# A nanobody interface on a bacterial prolyl isomerase

The target is a bacterial peptidyl-prolyl cis-trans isomerase, an enzyme that speeds rotation about the peptide bond preceding proline.

Target sequence: MSTISDVSSKAFTQNPYNQGIKNAAEGKKFLEENKHKSEVETTESGLQYKVIKKGSGRNPKASDEVEVHYRGTLLNGQEFDSSYQRNKSTTFKLDQVIAGWTEGLQKMSKGSKFEFYIPPELAYGKMGTMGKIGPNATLIFEVELLDIKH

Starting nanobody: QVQLVESGGGLAQAGGSLRLSCAASGRSLDEFDMAWFRQPPGKEREFVAAGSSDGDSTYYADSVKGRFTISRDNAKNTVYLQMNSLKPEDTAVYYCAAKIILSPLGPEDFHYWGQGTQVTVSS

Predicted starting complex, target first:
Amino acid sequence: MSTISDVSSKAFTQNPYNQGIKNAAEGKKFLEENKHKSEVETTESGLQYKVIKKGSGRNPKASDEVEVHYRGTLLNGQEFDSSYQRNKSTTFKLDQVIAGWTEGLQKMSKGSKFEFYIPPELAYGKMGTMGKIGPNATLIFEVELLDIKH
Amino acid sequence: QVQLVESGGGLAQAGGSLRLSCAASGRSLDEFDMAWFRQPPGKEREFVAAGSSDGDSTYYADSVKGRFTISRDNAKNTVYLQMNSLKPEDTAVYYCAAKIILSPLGPEDFHYWGQGTQVTVSS
């Protein structure tokens, strides 16, 4: 009863078990349709992405720090996080973030902007977060790579 | 790197109140999910309360629900634990903890920890 999924009867307006089933079904459908779009690439892990703006130079490695602007939304368009809303870029150690980011940002060069479509296995899985990200949620991130810091 | 420093602990009477503060430096608190843990004498550290980085979601251990409130003030880069209706069982070292918002860690796993502040509740 100590996991987020186990706290299902209180903090959420809906039963989190049922929300997880709904999220999984909606995410699977979205990703299946999205992978067939001509601008979308799908990797072996199941990560999908679209290049919005090309950059130049080297890509980061997993051991690097990256400075980004980013926006994260659920499939229904609800924003759960944004560095733009904070008016401040954010720096991450690329090996300390969710797997979809670790893999995805290594495909970006400085100055580029990608849109990522991240299945729950590469994000927060069955547990979700304490915040707005429920169980089995597929996430959409818009990420602008501003700098690579070694 | 974020450094967390707890304050506001001390001696309280049963039924009294205390407010703990956790001041962060080095990075903005809006980049983290925040939590309070406590370690009672001779026992394992246990979860007390957590709050998401956007402030929209809070969680409490059953033993403190209705008595304790986690809150944050991002302008002061500080998270608080308001402790009301204190009981002798609340006696513990209280720790502030922070987790990076894009981290794959589980719900009760945290990256950064403060040094702790002692709370002692006498009957």

The site includes a hydrophobic patch formed by target Phe92, Val97, Ile98, Trp101 and Phe141, and a loop carrying Met127, Met130 and Lys132. The nanobody meets it with its three binding loops, CDR1 to CDR3. Numbering is sequential along each chain, with no antibody scheme applied.

All structures and binding changes here are computed, not measured in a laboratory. Every replacement is in the binder, and each variant is compared with the parent sequence, the best design up to that point.

## CDR3 and the edges of the site

What happens with Pro104Arg, Glu108Asp and His111Pro, all in CDR3?

Result: The calculation favors this variant, which becomes the parent sequence. Pro104 packs against target Val97 and Ile98, whereas Arg104 hydrogen-bonds to target Thr102 and the backbone of Asp95, Gln96 and Val97. Glu108 has no lasting contact, but Asp108 hydrogen-bonds to Ile4 and Ser5 in the target's N-terminal helix. Position 111 makes no stable contact either way. The new bonds plausibly help, though the pose also shifts and no single replacement can be credited.

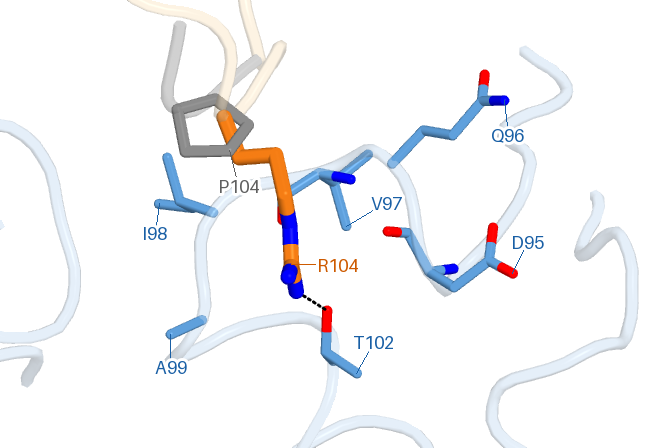
Pro104Arg beside target Asp95 to Ala99 and Thr102, with the old side chain gray, the new one orange and target residues blue. The close-ups each come from a single predicted structure, whose polar contacts are dashed; a bond that most other predictions lack is treated as absent in the text.

How does Pro107Leu, in the same loop, fare?

Result: This variant is expected to be a stronger binder and is carried forward. Pro107 packs only on target Met127, while leucine also reaches Ile4, Ser5, Thr129 and Met130. Its longer nonpolar side chain probably fills space between the target's helix and methionine loop.

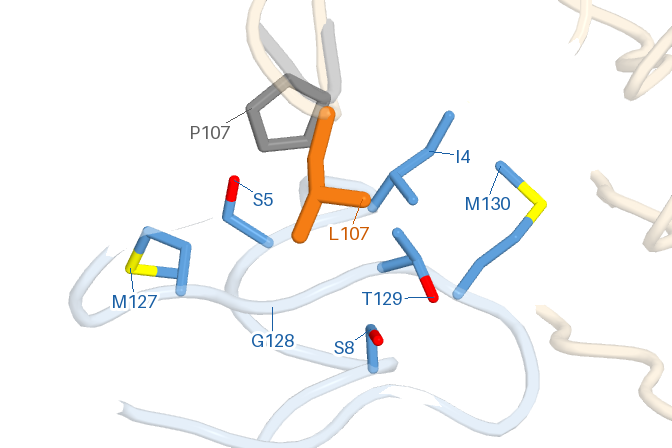
Pro107Leu with target Ile4, Ser5 and Met127 to Met130.

## CDR3 at the hydrophobic patch

What does Ile101Thr do in CDR3?

Result: It is predicted to be highly damaging and is dropped. Ile101 packs against target Phe92, and with threonine the complex cannot be modelled reliably. A smaller, more polar side chain may cover that aromatic ring poorly.

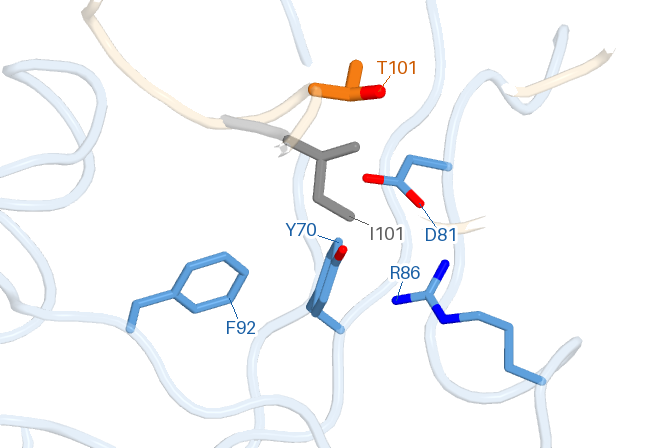
Ile101Thr with target Tyr70, Asp81, Arg86 and Phe92.

And Leu102Tyr, one position along?

Result: The calculation strongly disfavors it, so leucine stays. Leu102 nestles among target Tyr70, Phe92, Val97, Trp101 and Phe141, while its backbone hydrogen-bonds to Ile98 and Tyr124. The tyrosine variant has no dependable pose, suggesting that this pocket is selective about shape.

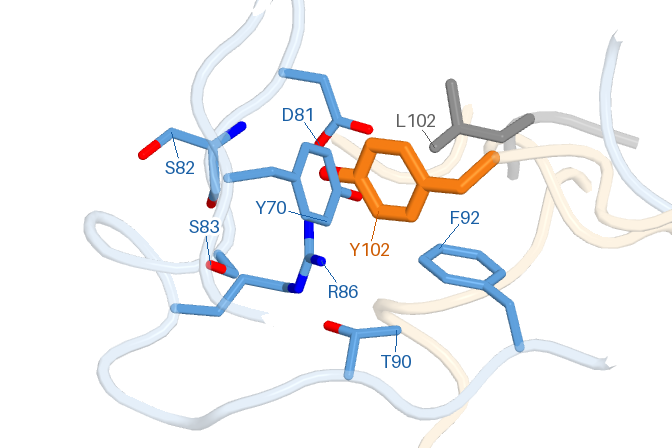
Leu102Tyr, laid onto the parent's pose, with target Tyr70, Asp81, Arg86 and Phe92.

## Contacts across the three loops

What follows from Asp30Tyr in CDR1 with Ile100Arg in CDR3?

Result: A weaker binder is expected, and the parent sequence stands. Tyr30 still packs on target Arg86 but loses aspartate's salt bridge to Lys88. Arg100 keeps isoleucine's contact with target Phe92 and adds a hydrogen bond to the Thr91 backbone. The lost charge pair, or several lost contacts with the target's N-terminus, may outweigh that gain.

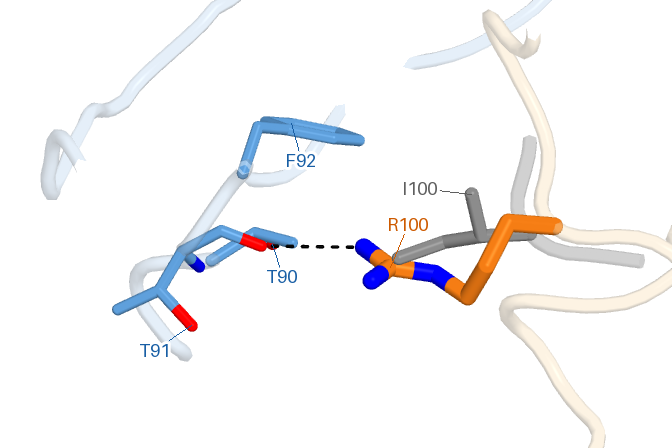
Ile100Arg with target Thr90, Thr91 and Phe92.

How do Ile101Tyr, Ser103Asp and Leu107Trp fare together in CDR3?

Result: The combination is predicted to be severely damaging and is set aside. In the parent, Ile101 and Leu107 make nonpolar contacts, while Ser103 grazes target Gln96 to Ile98 and Tyr124. No reliable pose emerges for the variant. Two bulky rings and a new charge could crowd the loop, but their effects cannot be separated.

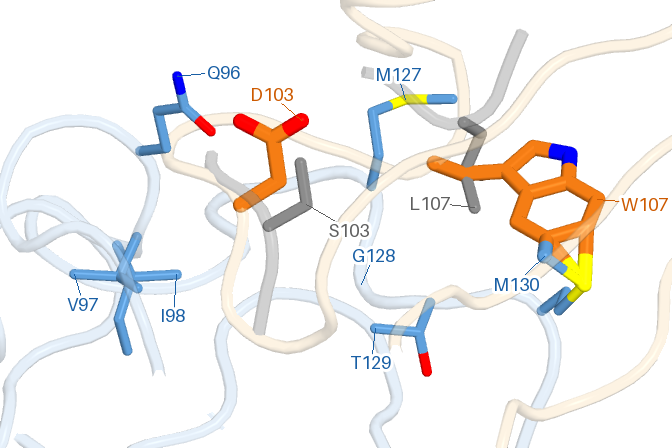
Leu107Trp and Ser103Asp with target Gln96 to Ile98 and Met127 to Met130.

What about Ser57Ile and Tyr59Ser in CDR2?

Result: The pair is disfavored by the calculation and is not kept. Tyr59 packs on target Val7, Ser8, Ala11 and Met130 and hydrogen-bonds to the Met130 backbone; serine only brushes Val7 and Met130. Ile57 packs on target Gly131, which Ser57 hardly reaches, but this seems too little to offset the missing ring.

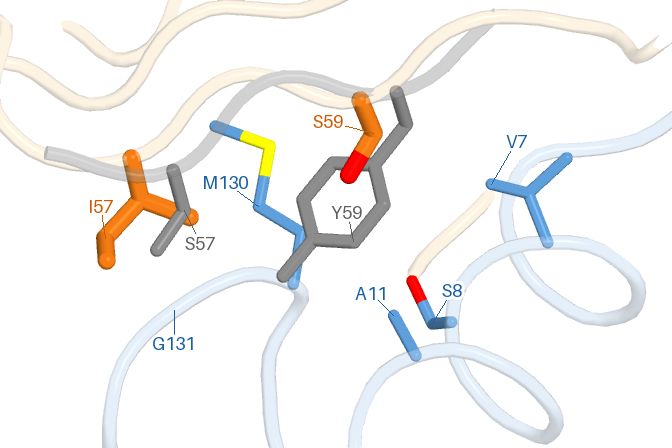
Tyr59Ser and Ser57Ile with target Val7, Ser8, Ala11, Met130 and Gly131.

Back in CDR3, what does Ile101Arg do?

Result: This variant is expected to be a weaker binder, so isoleucine remains. Arginine trades packing on target Phe92 for a salt bridge to Asp81, and lies near the like-charged Arg86. Contacts with the target's N-terminus also rearrange. The salt bridge apparently does not repay the lost nonpolar fit.

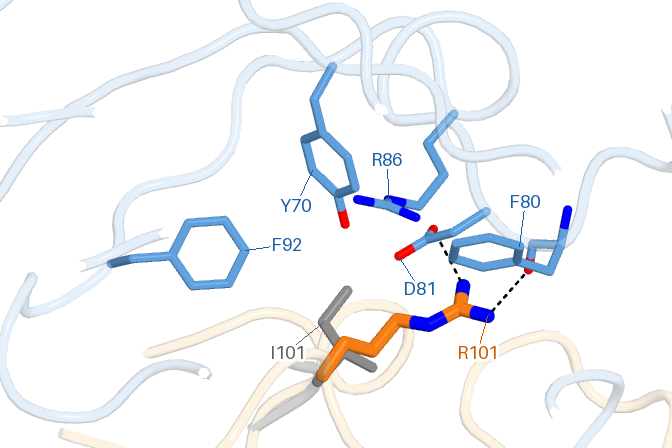
Ile101Arg with target Tyr70, Phe80, Asp81, Arg86 and Phe92.

What comes of Ser52Gly and Tyr59Phe in CDR2, plus Ile100Leu in CDR3?

Result: The calculation disfavors this set by a wide margin, leaving the parent unchanged. Position 52 only skims target Met130 before and after, and Leu100 preserves packing on target Phe92. Phe59 still meets target Met130 but loses the hydrogen bond and the helix contacts. The missing hydroxyl may matter, although glycine could also loosen CDR2.

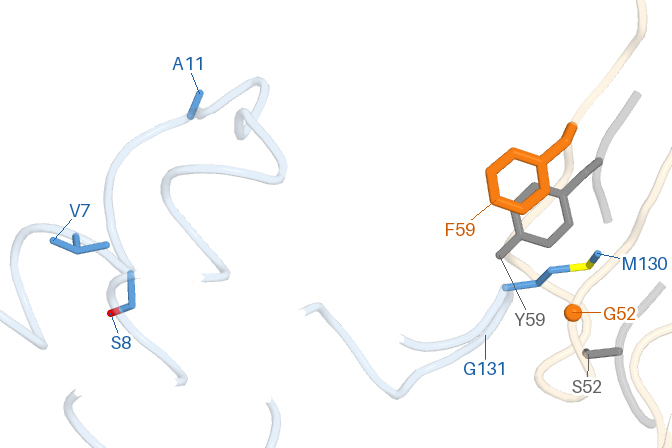
Tyr59Phe and Ser52Gly with target Val7, Ser8, Ala11, Met130 and Gly131.

How do Ser28Thr in CDR1 and Tyr112Ser in CDR3 fare?

Result: They are predicted to be advantageous, giving a new parent sequence. Ser28 scarcely meets target Lys88, whereas Thr28 both hydrogen-bonds to it and packs against it, perhaps helped by the extra methyl group. Neither residue at position 112 holds a target contact. Thr28 is the more visible explanation, but it is not tested alone.

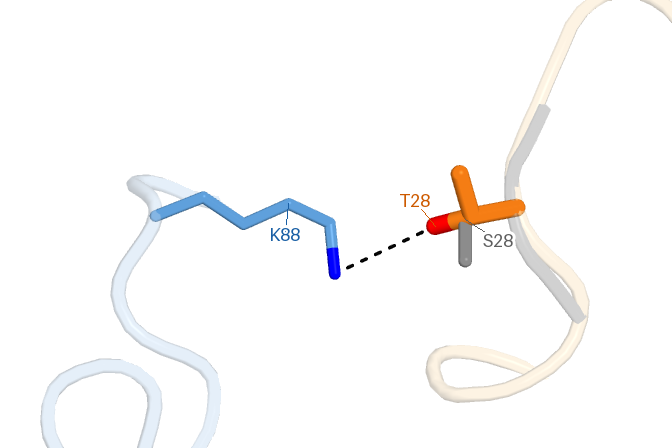
Ser28Thr with target Lys88.

What happens with Leu102Val, Ser103Gly and Asp108Asn in CDR3?

Result: A much weaker binder is expected, and all three are discarded. With no trustworthy pose, explanations are tentative. Valine may underfill the aromatic pocket, and glycine may make the loop too flexible. Asparagine removes a negative charge that suits the start of the target's helix, where Asp108 bonds to Ile4 and Ser5.

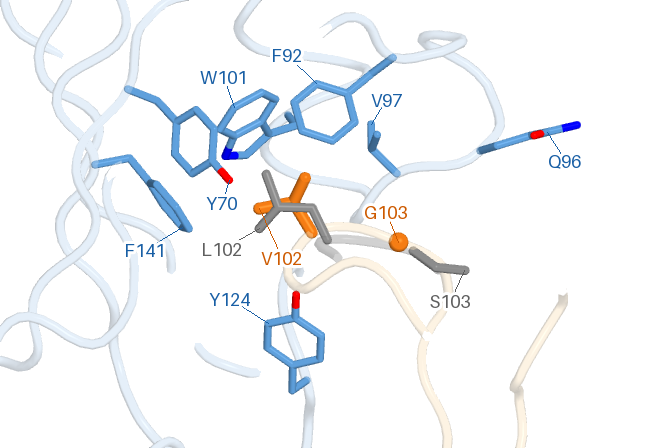
Leu102Val and Ser103Gly with target Tyr70, Phe92, Gln96, Val97, Trp101, Tyr124 and Phe141.

What about Arg27Tyr and Asp33Val in CDR1, with Ile101Gln in CDR3?

Result: The parent stays, as the calculation heavily disfavors this variant. Arg27 hydrogen-bonds to the target's Thr91 backbone, Asp33 rests against target Met130, and Ile101 against target Phe92. The variant cannot be placed with confidence. Its failure fits a preference for isoleucine at 101, though either CDR1 replacement could contribute.

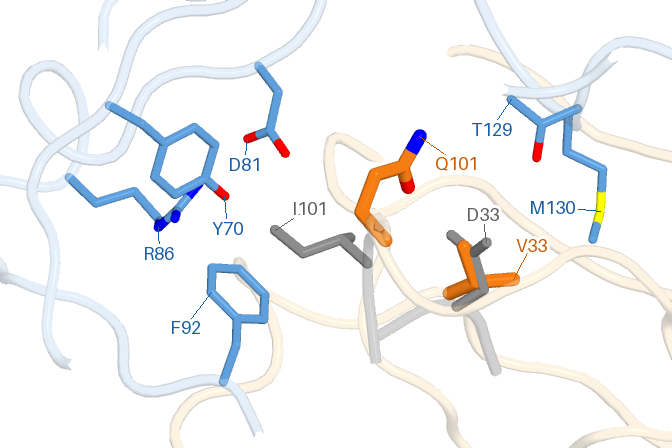
Ile101Gln and Asp33Val with target Tyr70, Asp81, Arg86, Phe92, Thr129 and Met130.

How do Ala35Asn in CDR1, Tyr59Lys in CDR2 and Asp108Leu in CDR3 combine?

Result: They are predicted to be very damaging and are not retained. Asn35 loses alanine's faint contact with target Ile4. Lys59 merely grazes target Met130, and Leu108 has no side-chain group to reproduce aspartate's hydrogen bonds. The pose shifts and CDR1 contacts fall away too, suggesting that the hold on the helix helps position the whole nanobody.

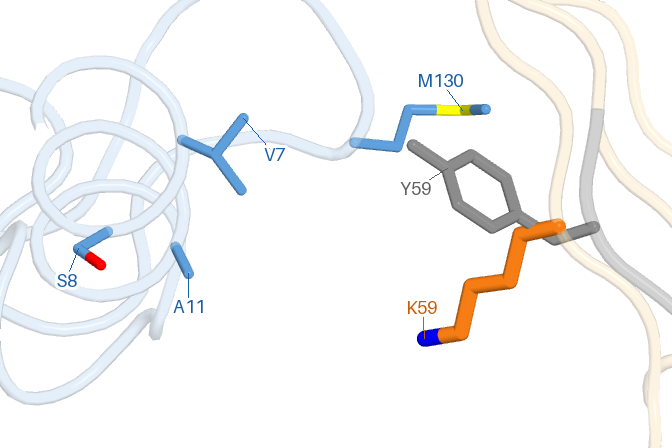
Tyr59Lys with target Val7, Ser8, Ala11 and Met130.

What do Thr28Asn in CDR1 and Leu102Ile and Arg104Ser in CDR3 do?

Result: This variant is expected to bind far more weakly and is dropped. Asn28 loses threonine's hold on target Lys88. Ile102 keeps most pocket contacts, exchanging target Tyr70 for Val97. Ser104 still bonds to target Gln96 but lacks arginine's hydrogen bonds to Asp95, Val97 and Thr102, probably because it is too short. Any of these changes may contribute.

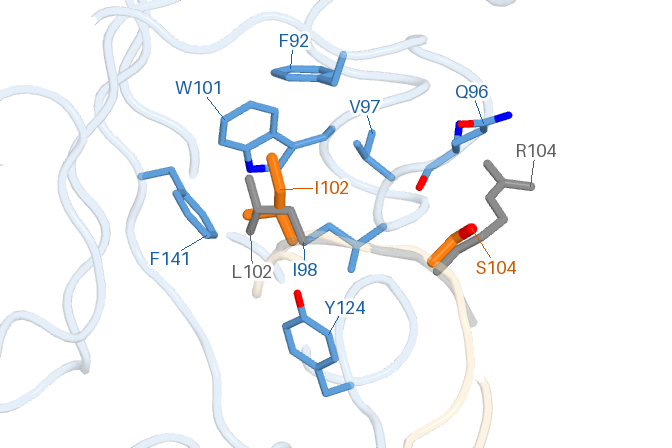
Leu102Ile and Arg104Ser with target Phe92, Gln96 to Ile98, Trp101, Tyr124 and Phe141.

## Acidic and polar positions in CDR1 and CDR3

What is the effect of Glu31Asp in CDR1?

Result: It is disfavored by the calculation, so glutamate stays. Glu31 packs on target Lys88, while the shorter Asp31 forms salt bridges to Arg86 and Lys88. Binder Thr28 loses its packing on that lysine, but the contacts do not clearly explain the decline.

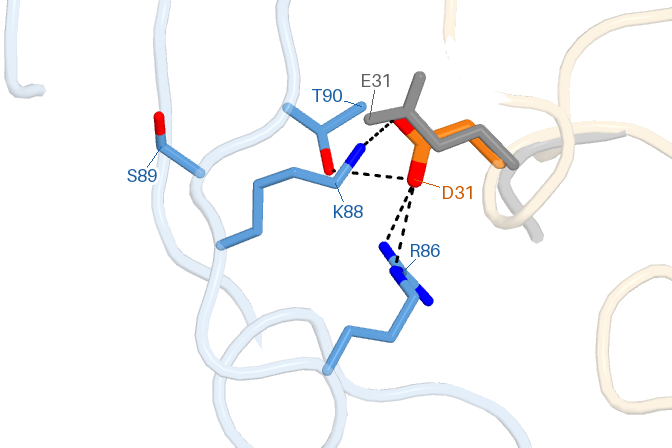
Glu31Asp with target Arg86, Lys88, Ser89 and Thr90.

And Ser103Thr in CDR3?

Result: The replacement is predicted to be highly damaging and is not adopted. Ser103 only lightly touches target Gln96 to Ile98 and Tyr124, yet threonine leaves no credible pose. Such slight contacts do not explain this. Since the aspartate and glycine variants also fail, albeit alongside other replacements, serine may support the loop's shape.

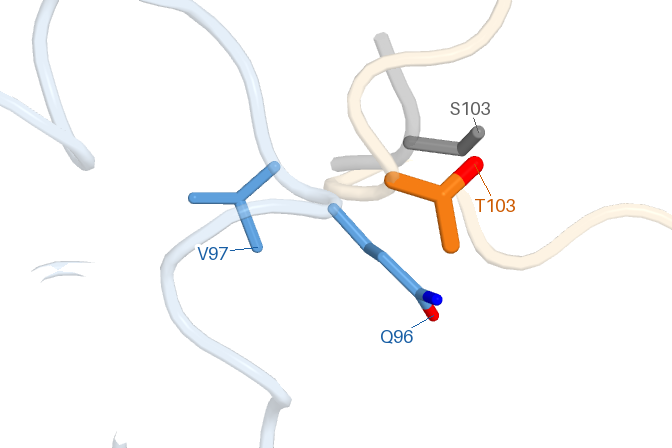
Ser103Thr with target Gln96 and Val97.

## What this target wants from a binder

The best design carries Ser28Thr, Pro104Arg, Pro107Leu, Glu108Asp, His111Pro and Tyr112Ser. It is expected to be a much stronger binder than the starting nanobody, and its interface is modelled with confidence.

Final sequence: QVQLVESGGGLAQAGGSLRLSCAASGRTLDEFDMAWFRQPPGKEREFVAAGSSDGDSTYYADSVKGRFTISRDNAKNTVYLQMNSLKPEDTAVYYCAAKIILSRLGLDDFPSWGQGTQVTVSS

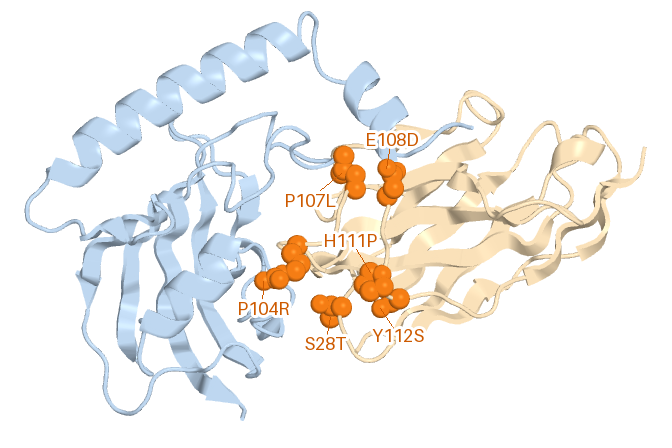
The final complex, with the target pale blue, the binder pale orange and side chains that differ from the start as orange spheres.

The predictions favor a closely fitted nonpolar center in CDR3: Ile101 against target Phe92, Leu102 in the aromatic pocket, Ser103 beside it and Leu107 against the methionine loop. Single replacements support each of these choices.

Around that center, the predictions favor a long hydrogen-bond donor at binder position 104, aspartate at 108 for the start of the target's helix, and tyrosine at 59 to span that helix and target Met130. In CDR1, they favor Thr28 and the acidic Asp30 and Glu31 facing target Arg86 and Lys88. Except for Glu31, these preferences rest on combined replacements and are less certain.

The calculations argue against polar or charged side chains at 101, a bulky ring at 102, even a modest enlargement at 103, and giving up established packing for an extra salt bridge.